# Mannose-6-phosphate isomerase: reading a minibinder's interface mutation by mutation

Target, mannose-6-phosphate isomerase: MSSEAFRDHGPRPHALDIEQATLTNDRFRTTLWTGTNLQLTVMSIEPGGEIGLEMHIDRDQFLRVEAGRGRVLMGPERDRMSFDREVVDDWVVLIPAGTWHNVVNTGEEPLKLYSLYAPPEHPHGAVHRTKADADAAETGEAEAEREAEQEAEGEAGAG

Starting minibinder: EVIGEIMDRKSKKSGEEVFNMARNYAWSLFRKGFSKADAVKKVMALFRKEVNLDEADAKKAEVLARQLVAKAAKREARRRARQ

In silico complex, binder last:
Amino acid sequence: MSSEAFRDHGPRPHALDIEQATLTNDRFRTTLWTGTNLQLTVMSIEPGGEIGLEMHIDRDQFLRVEAGRGRVLMGPERDRMSFDREVVDDWVVLIPAGTWHNVVNTGEEPLKLYSLYAPPEHPHGAVHRTKADADAAETGEAEAEREAEQEAEGEAGAG
Amino acid sequence: EVIGEIMDRKSKKSGEEVFNMARNYAWSLFRKGFSKADAVKKVMALFRKEVNLDEADAKKAEVLARQLVAKAAKREARRRARQ
């Protein structure tokens, strides 16, 4: 089991040293606090790696670089990334809902980030050791959401 | 196992305490004029003293040491710029 420091403590009141949590995490993504309207995660991106091209239709995302060097790409379409900025420690990235984006580690060390999703994106307590694990989990989450949506429609139809 | 969990499990002090010690030590080294390379070596020596690191653990600790030192160097540069 994960240590107390890396357990998802949401939705209870909680305080933590975010620099310590972010720098001492080397998993691709670990949720630390999942509430109703906000989710805190810490991320570590290997040199030459990336978060991955994606778009979140229903949520804004905040990222802060705790250590390392990256490149942030954002745009209205997958193939039109008009926003292109280098980021280093202390920089914040604000990603509006519906915006295609990616963050690429351009440094020689792991890129250490913490992020907030509003509202939560990942299941409470999600841990992705690698990007491949995150991608696999994303496929499973999409299937579960589709199944839950189908069940909810059936329930609403019956009632 | 991430380095934070290793520090919690393998040090006599708390992992939080060791992290704070390392962070503060890194900054103090720059205030004293040590190079980044020397500071990394000294922070690693602190980790080895405080945490029972095996070879795999030491690789993870070294990444942490380099990142703490890089952040400390930037902090010291900002301090000097304000003077």
């Amino acid at each position: 089991m994960s240590s107390e420091a890396f357990r998802d403590h949401g939705p209870r009141p909680h305080a933590l040293d975010i620099e310590q949590a972010t720098l001492t995490n080397d998993r691709f993504r670990t949720t630390l606090w999942t509430g109703t309207n906000l989710q805190l995660t810490v991320m570590s991106i290997e040199p030459g790696g990336e978060i991955g091209l994606e778009m979140h239709i229903d949520r804004d995302q905040f990222l802060r670089v705790e250590a390392g060097r990256g490149r942030v790409l954002m745009g209205p379409e997958r193939d039109r990334m008009s926003f292109d900025r280098e980021v280093v420690d202390d920089w914040v990235v604000l990603i509006p809902a519906g915006t295609w984006h990616n963050v690429v580690n351009t440094g020689e060390e792991p890129l250490k980030l913490y992020s907030l999703y509003a509202p939560p994106e990942h299941p409470h307590g999600a841990v992705h050791r690698t990007k491949a694990d995150a991608d696999a989990a994303e496929t499973g989450e999409a299937e579960a959401e589709r199944e839950a949506e189908q069940e909810a429609e059936g329930e609403a139809g019956a009632g | 196992e991430v380095i934070g969990e290793i520090m919690d499990r393998k040090s006599k002090k708390s992992g939080e305490e060791v992290f704070n010690m390392a962070r503060n030590y890194a900054w103090s080294l720059f205030r004293k004029g040590f190079s980044k390379a020397d500071a990394v070596k000294k922070v690693m020596a602190l980790f080895r003293k405080e945490v029972n690191l095996d070879e795999a653990d030491a690789k993870k600790a070294e990444v942490l040491a380099r990142q703490l030192v890089a952040k400390a160097a930037k902090r010291e540069a900002r301090r000097r710029a304000r003077q």

Every structure and every effect described here is computed by a model rather than measured in a laboratory.

## 1. G4→Q/E5→F/F19→H

What happens to the starting template when G4 and E5 in helix 1 become glutamine and phenylalanine, and F19 in helix 2 becomes histidine?

Prediction: binding is greatly reduced, so the template stays. In the template, G4 pairs backbone to backbone with target T24, E5 forms a salt bridge with target R27, and F19 packs against target E19, Q20, L23 and T24. The mutant has no reliable modelled pose, so its new contacts can't be read. One likely factor is that phenylalanine at position 5 has no charge to offer R27.

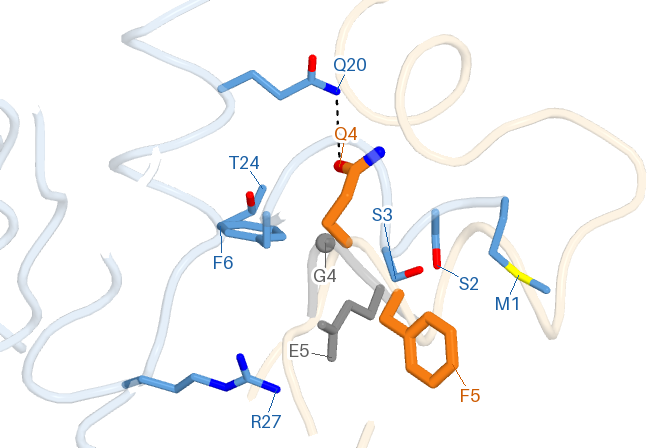
Close-up of G4→Q and E5→F near target S3, F6, T24 and R27, with the old side chains in gray, the new ones in orange and the target in blue. Each close-up shows one of several predicted models, with close polar atoms joined by dashes; the discussion ignores those that don't recur across predictions.

## 2. V2→T/E16→Q

What if V2, in the loop before helix 1, becomes threonine and E16 in helix 2 becomes glutamine?

Prediction: binding is improved, and this mutant becomes the new template. T2 keeps its packing on target N25, D26 and R27 but gives up F6, while Q16 still packs on target Q20. Next door, the backbone of I3 gains a hydrogen bond to D26. Losing the negative charge at position 16 may help, since target D17 and E19 are acidic and lie on this side of the interface. The two mutations came together, so neither can be credited alone.

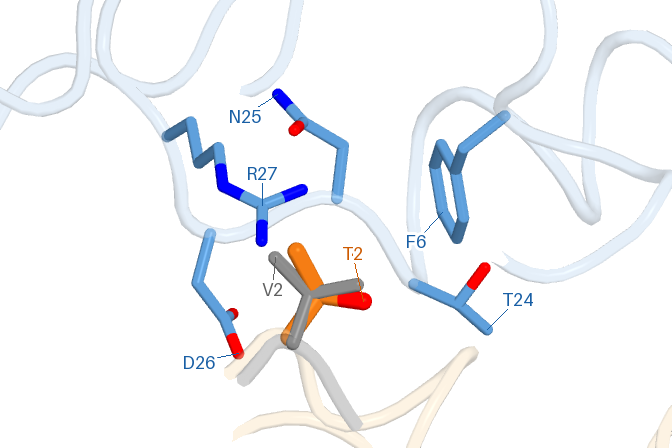
Close-up of V2→T beside target F6, T24, N25, D26 and R27.

## 3. I3→A/E5→F/Q16→R

Can helix 1 take alanine at I3 and phenylalanine at E5, with arginine replacing Q16 in helix 2?

Prediction: binding is reduced, and the template is kept. I3 had packed on target T24; A3 touches R27 instead. F5 finds no lasting partner, where E5 had paired with R27 and packed on F6. R16 still packs on Q20, but T2 lets go of N25, D26 and R27. The loss of opposite charges between position 5 and R27 probably contributes, though three mutations changed at once.

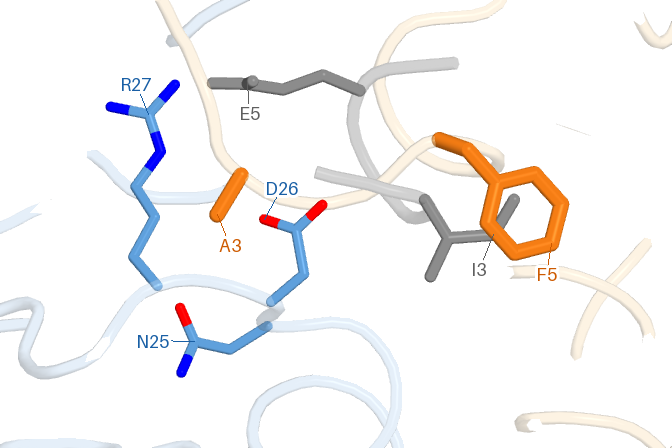
Close-up of I3→A and E5→F near target N25, D26 and R27, with the old binder laid onto the new pose.

## 4. K71→V/R78→I

What do two aliphatic side chains do in helix 4, valine for K71 and isoleucine for R78?

Prediction: this mutant is computed to be unfavorable, and the template does not change. K71 had packed on target E19 and L23, formed salt bridges with E19 and E66, and hydrogen-bonded to the backbone of E66. V71 only grazes the two glutamates. I78 loses the salt bridge R78 made with target D90. Q16 gains a hydrogen bond to D17, but that doesn't make up the difference. Valine and isoleucine presumably suffer because they cannot neutralize acidic neighbors.

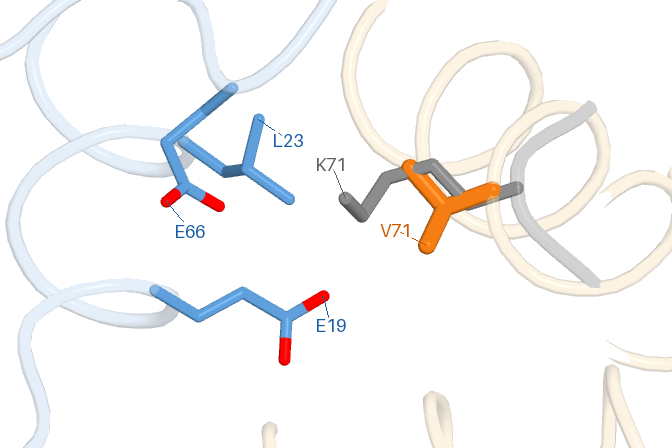
Close-up of K71→V near target E19, L23 and E66.

## 5. E5→A/F19→A/K71→I

What if alanine replaces both E5 in helix 1 and F19 in helix 2, while K71 in helix 4 becomes isoleucine?

Prediction: binding is greatly reduced, and the template stands. The positions affected are the salt bridge to target R27, the aromatic packing on E19, Q20, L23 and T24, and the lysine that bridges E19 and E66. The modelled pose is too uncertain to show what replaces them. A plausible reason is lost bulk, since alanine is far smaller than phenylalanine, but the mutant cannot separate the three effects.

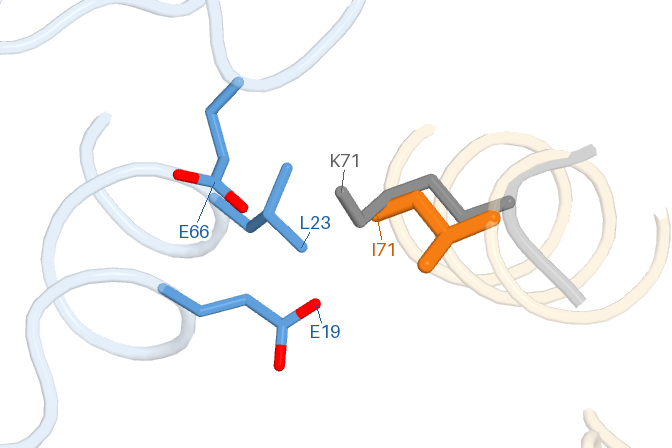
Close-up of K71→I near target E19, L23 and E66.

## 6. I3→Q/G15→Q/R66→K

How does the template respond to glutamine at I3 in helix 1 and at G15 in helix 2, plus lysine at R66 in helix 4?

Prediction: binding is greatly reduced, and the template remains in place. Q3 loses both the packing on target T24 and the backbone hydrogen bond to D26. Position 15 touches Q20 only lightly, before and after. K66 keeps the salt bridge to E109 but not the packing. T2 also releases N25, D26 and R27. The polar side chain at position 3 may be a poor substitute for greasy isoleucine.

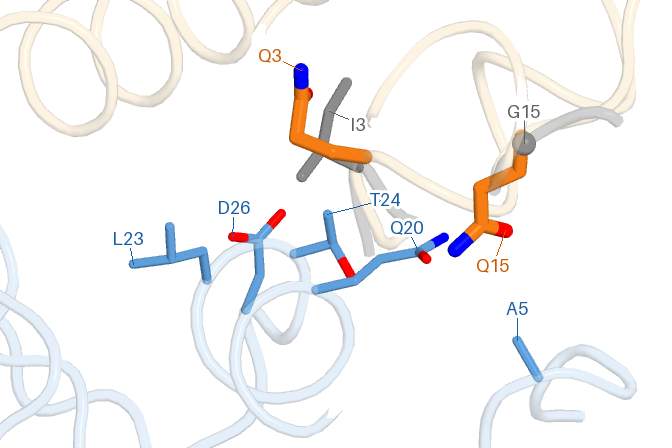
Close-up of I3→Q and G15→Q near target Q20, L23, T24 and D26.

## 7. M7→Q/D8→E/N20→D

What if M7 and D8 in helix 1 become glutamine and glutamate, and N20 in helix 2 becomes aspartate?

Prediction: the mutant is computed to be favorable and becomes the template. The local contacts are mixed. Q7 gains a faint touch on target T24, E8 loses the hydrogen bond D8 made to S3, and D20 places a negative charge near the negative D17. Meanwhile the unchanged Q16 gains packing and a hydrogen bond to D17. That gain may offset the losses, but the contacts don't fully explain the improvement.

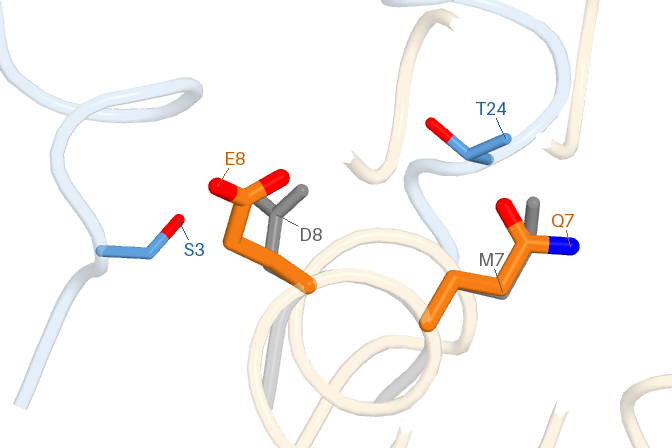
Close-up of M7→Q and D8→E near target S3 and T24.

## 8. E1→Q/K60→G/R66→F

What follows from glutamine at E1 in the leading loop, and glycine at K60 and phenylalanine at R66 in helix 4?

Prediction: binding is greatly reduced, and the template is retained. E1 and K60 had each made only light contact with target D26, and both contacts vanish. F66 still packs on E109 but loses the salt bridge R66 made there. T2 loses F6, N25 and D26. An aromatic ring can cover E109 but not balance its charge, which may be part of the cost.

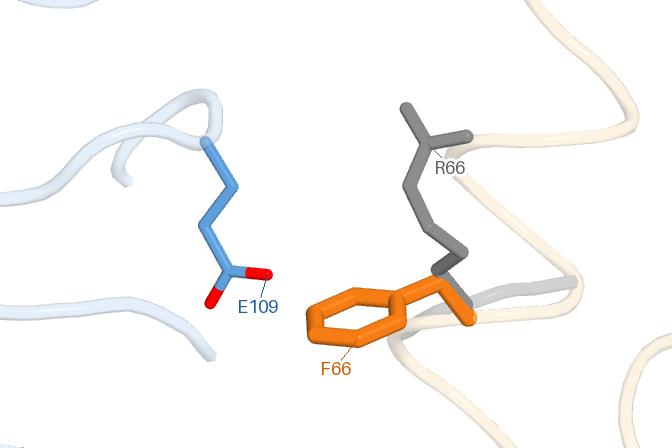
Close-up of R66→F beside target E109.

## 9. E5→T/G15→D/K71→H

Can threonine stand in for E5 in helix 1, aspartate for G15 in helix 2 and histidine for K71 in helix 4?

Prediction: the mutant is computed to be highly unfavorable, so the template carries on. H71 holds on to much of the lysine's network, packing on target E19, L23 and E66 with hydrogen bonds to E19 and the backbone of E66. T5 keeps nothing of E5's contacts with S3, F6 and R27, and T2 loses F6, N25 and R27. Threonine's lack of charge opposite R27 is a likely contributor.

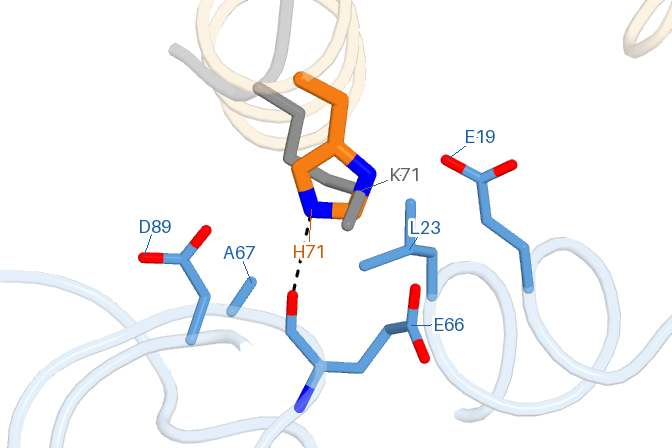
Close-up of K71→H near target E19, L23, E66, A67 and D89.

## 10. E1→M/E62→R

What do mutations at two marginal sites do, methionine for E1 in the loop and arginine for E62 in helix 4?

Prediction: binding is greatly reduced, and the template is unchanged. E1 had only brushed target D26, and M1 touches nothing. Position 62 makes no steady contact in either version. The visible change is at neighboring T2, which loses F6, N25 and R27. These contacts don't explain so large a drop.

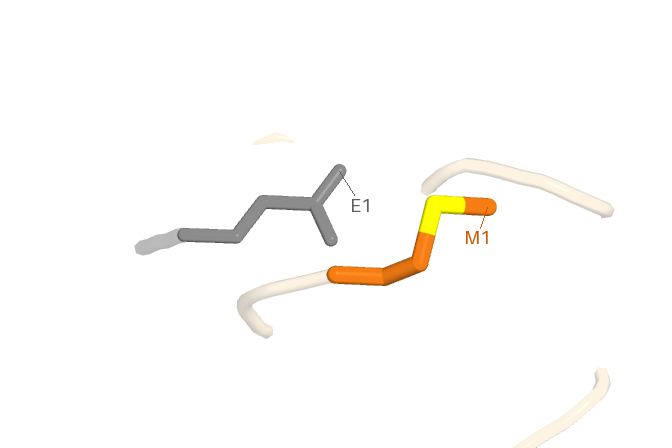
Close-up of E1→M, with the old binder laid onto the new pose and no target residue close enough to be drawn.

## 11. I3→F/Q67→L/K71→Y

What if I3 in helix 1 becomes phenylalanine, and Q67 and K71 in helix 4 become leucine and tyrosine?

Prediction: binding is greatly reduced, and the template persists. F3 barely reaches target T24 and D26. L67 packs on E109 and K112 but loses A67 and the hydrogen bond Q67 made to the backbone of P110. Y71 skims E19, R64, E66, D89 and D90 without a firm hold on any. Tyrosine is bulky but normally uncharged, so it probably cannot replace lysine between E19 and E66.

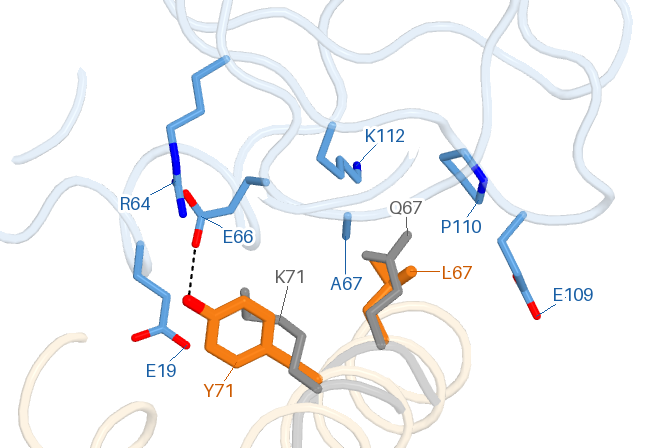
Close-up of Q67→L and K71→Y near target E19, E66, A67, E109, P110 and K112.

## 12. I6→V/W27→A/F30→M

Do mutations away from the target matter, with valine at I6 in helix 1 and alanine and methionine at W27 and F30 in helix 2?

Prediction: binding is improved, and this mutant is the new template. None of the three positions contacts the target steadily before or after. Elsewhere, R75 in helix 4 gains a salt bridge with target E19, while K74 drops its link to D90 and keeps D89. The smaller side chains may let the binder settle slightly differently, but that is only an inference from an indirect effect.

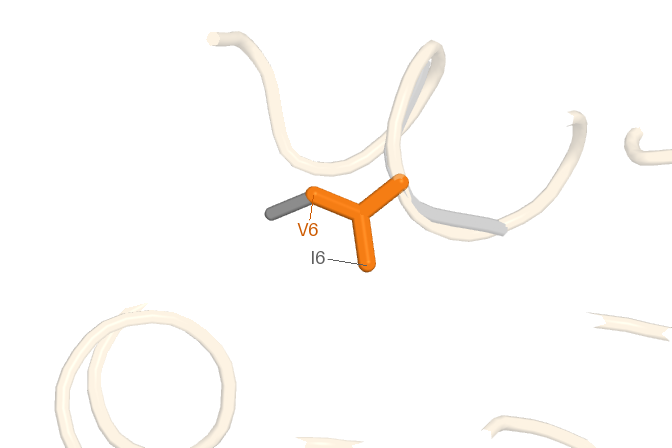
Close-up of I6→V, with no target residue close enough to be drawn.

## 13. Q16→N/R66→K/R75→S

What happens when Q16 in helix 2 shortens to asparagine, and R66 and R75 in helix 4 become lysine and serine?

Prediction: binding is greatly reduced, and the template holds. N16 hydrogen-bonds to target Q20 instead of D17. K66 loses all steady contact with E109, and S75 loses the salt bridge to E19. F19 also stops packing on L23. Serine carries no charge to pair with E19, which plausibly hurts alongside the other changes.

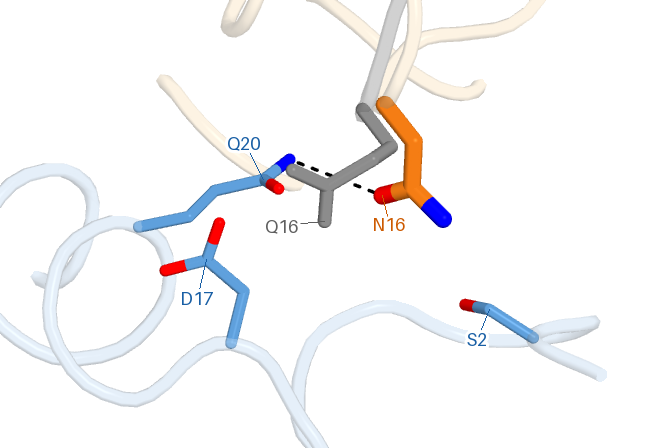
Close-up of Q16→N near target S2, D17 and Q20.

## 14. R23→Q/L64→K/K74→Y

How does the interface take glutamine at R23 in helix 2, with lysine at L64 and tyrosine at K74 in helix 4?

Prediction: the mutant is computed to be highly unfavorable, and the template stays put. R23 had bridged target D17 and E19, L64 had packed on L23 and T24, and K74 had paired with D89. No dependable pose emerges for the replacements. Removing two positive charges that face acidic residues is a reasonable partial explanation.

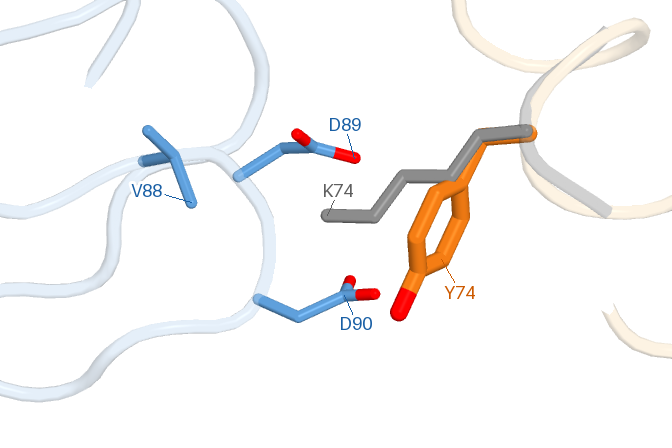
Close-up of K74→Y near target V88, D89 and D90, with the mutant laid onto the earlier design's pose.

## 15. Q67→Y/K71→N

In helix 4, what if Q67 becomes tyrosine while K71 becomes asparagine?

Prediction: binding is reduced, and the template is not replaced. Y67 reaches more of the target, packing on L23, A67, G68, E109 and K112 and keeping the hydrogen bond to the backbone of P110. N71 hydrogen-bonds to E19 and E66 but loses the packing and both salt bridges. K74 regains its link to D90. The neutral asparagine is the likelier weak point, though the pair was not separated.

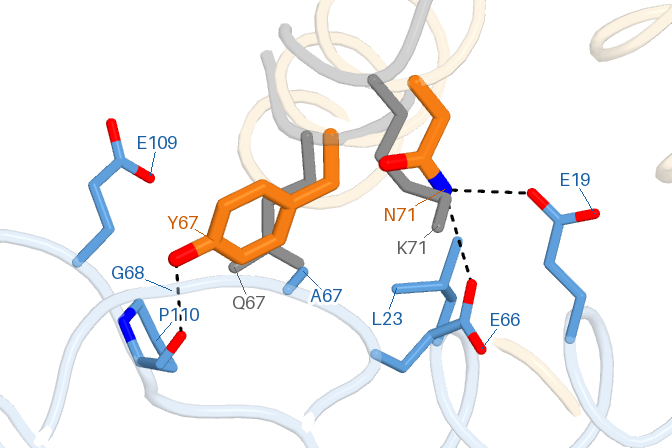
Close-up of Q67→Y and K71→N near target E19, L23, E66, A67, G68, E109 and P110.

## 16. Q7→R/Q16→L/K60→P

What do arginine at Q7 in helix 1, leucine at Q16 in helix 2 and proline at K60 in helix 4 do together?

Prediction: binding is greatly reduced, and the template survives. R7 loses a faint touch on target T24. L16 packs on Q20 and gives up D17, and P60 only brushes D26. T2 loses F6, N25 and R27, while K74 gains a salt bridge with D90. Leucine cannot hydrogen-bond to D17 through its side chain, a probable part of the loss.

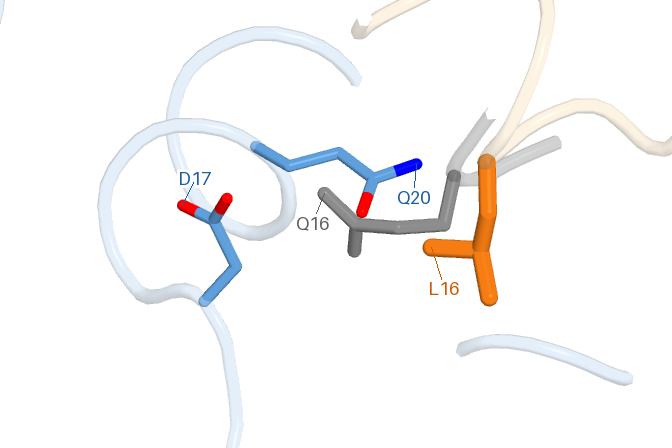
Close-up of Q16→L near target D17 and Q20.

## 17. E8→D/F19→Q/K71→L

What if E8 in helix 1 becomes aspartate, F19 in helix 2 glutamine and K71 in helix 4 leucine?

Prediction: binding is greatly reduced, and the template is kept. E8 had no steady target contact to lose. F19 had packed across target E19, Q20, L23 and T24, and K71 had bridged E19 and E66. The new pose is too uncertain to interpret. Leucine's missing positive charge beside two glutamates is a likely factor, but not one this mutant isolates.

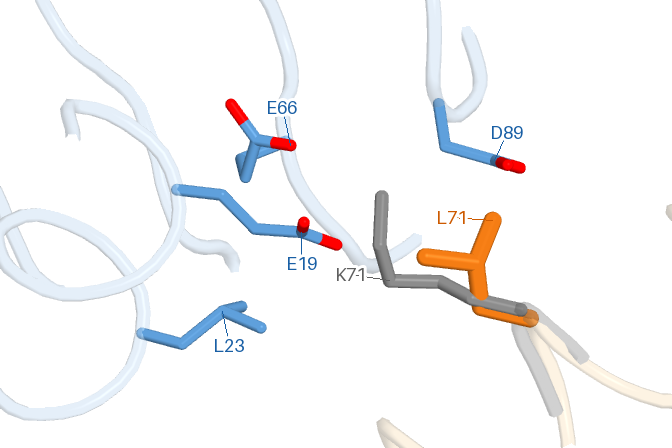
Close-up of K71→L near target E19, L23, E66 and D89, with the mutant laid onto the earlier design's pose.

## 18. L64→M/K74→H

Can helix 4 accept methionine at L64 and histidine at K74?

Prediction: the mutant is computed to be unfavorable, and the template is unchanged. M64 still packs on target T24 but not L23, though L68 picks up L23. K60 gains a salt bridge with D26. H74 only grazes D89, where K74 had packed and formed a salt bridge. Histidine is usually less positively charged than lysine near neutral pH, so a weaker pairing with D89 may outweigh the gains.

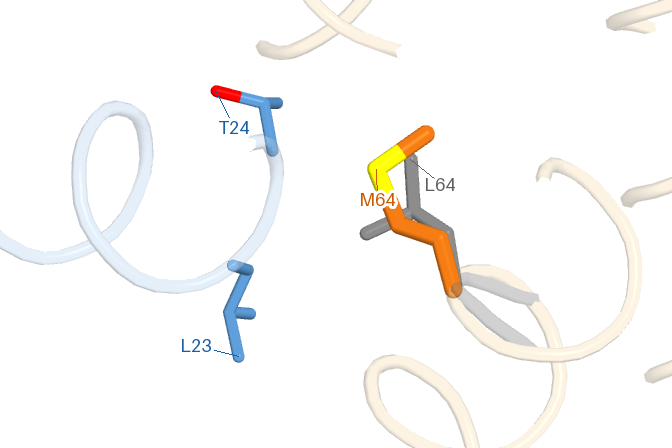
Close-up of L64→M near target L23 and T24.

## The final design

The best design overall is the mutant from trial 12, with predicted binding far better than the starting minibinder's and a confidently modelled interface. It carries V2→T/I6→V/M7→Q/D8→E/E16→Q/N20→D/W27→A/F30→M.

Final minibinder: ETIGEVQERKSKKSGQEVFDMARNYAASLMRKGFSKADAVKKVMALFRKEVNLDEADAKKAEVLARQLVAKAAKREARRRARQ

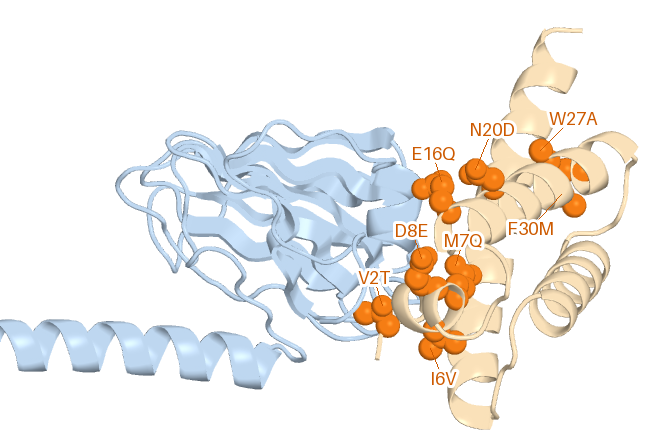
The whole final complex, with the target in pale blue, the binder in pale orange and the side chains that differ from the start as orange spheres.

## What this target wants from a binder

The predictions favor positive charge facing the target's acidic residues. K71 is the clearest case: valine, isoleucine, histidine, tyrosine, asparagine and leucine all appear in losing mutants, always with other mutations. R23, R66, K74 and R75 fit the same pattern. At 66 even lysine appears only in losing mutants, so arginine looks like the safer choice.

Target R27 asks for the opposite charge, which E5 supplies; phenylalanine, alanine and threonine there never appear in an improved mutant. F19 offers a broad aromatic surface to E19, Q20, L23 and T24, and histidine, alanine and glutamine all coincide with large losses. I3 and L64 favor aliphatic side chains of their present size, and G4 is best left as glycine, though it was tested only once.

Near D17, glutamine at position 16 is favored over arginine, asparagine or leucine. Q67 is best kept, with less certainty, because its replacements always came with a change at K71. Glycine and proline at K60 are also best avoided.

Finally, residues that never touch the target still matter: one such set came with an improvement, and E1→M/E62→R with a large loss that the contacts leave unexplained. Since nearly every lesson comes from combined mutations, single mutations would be the natural next check.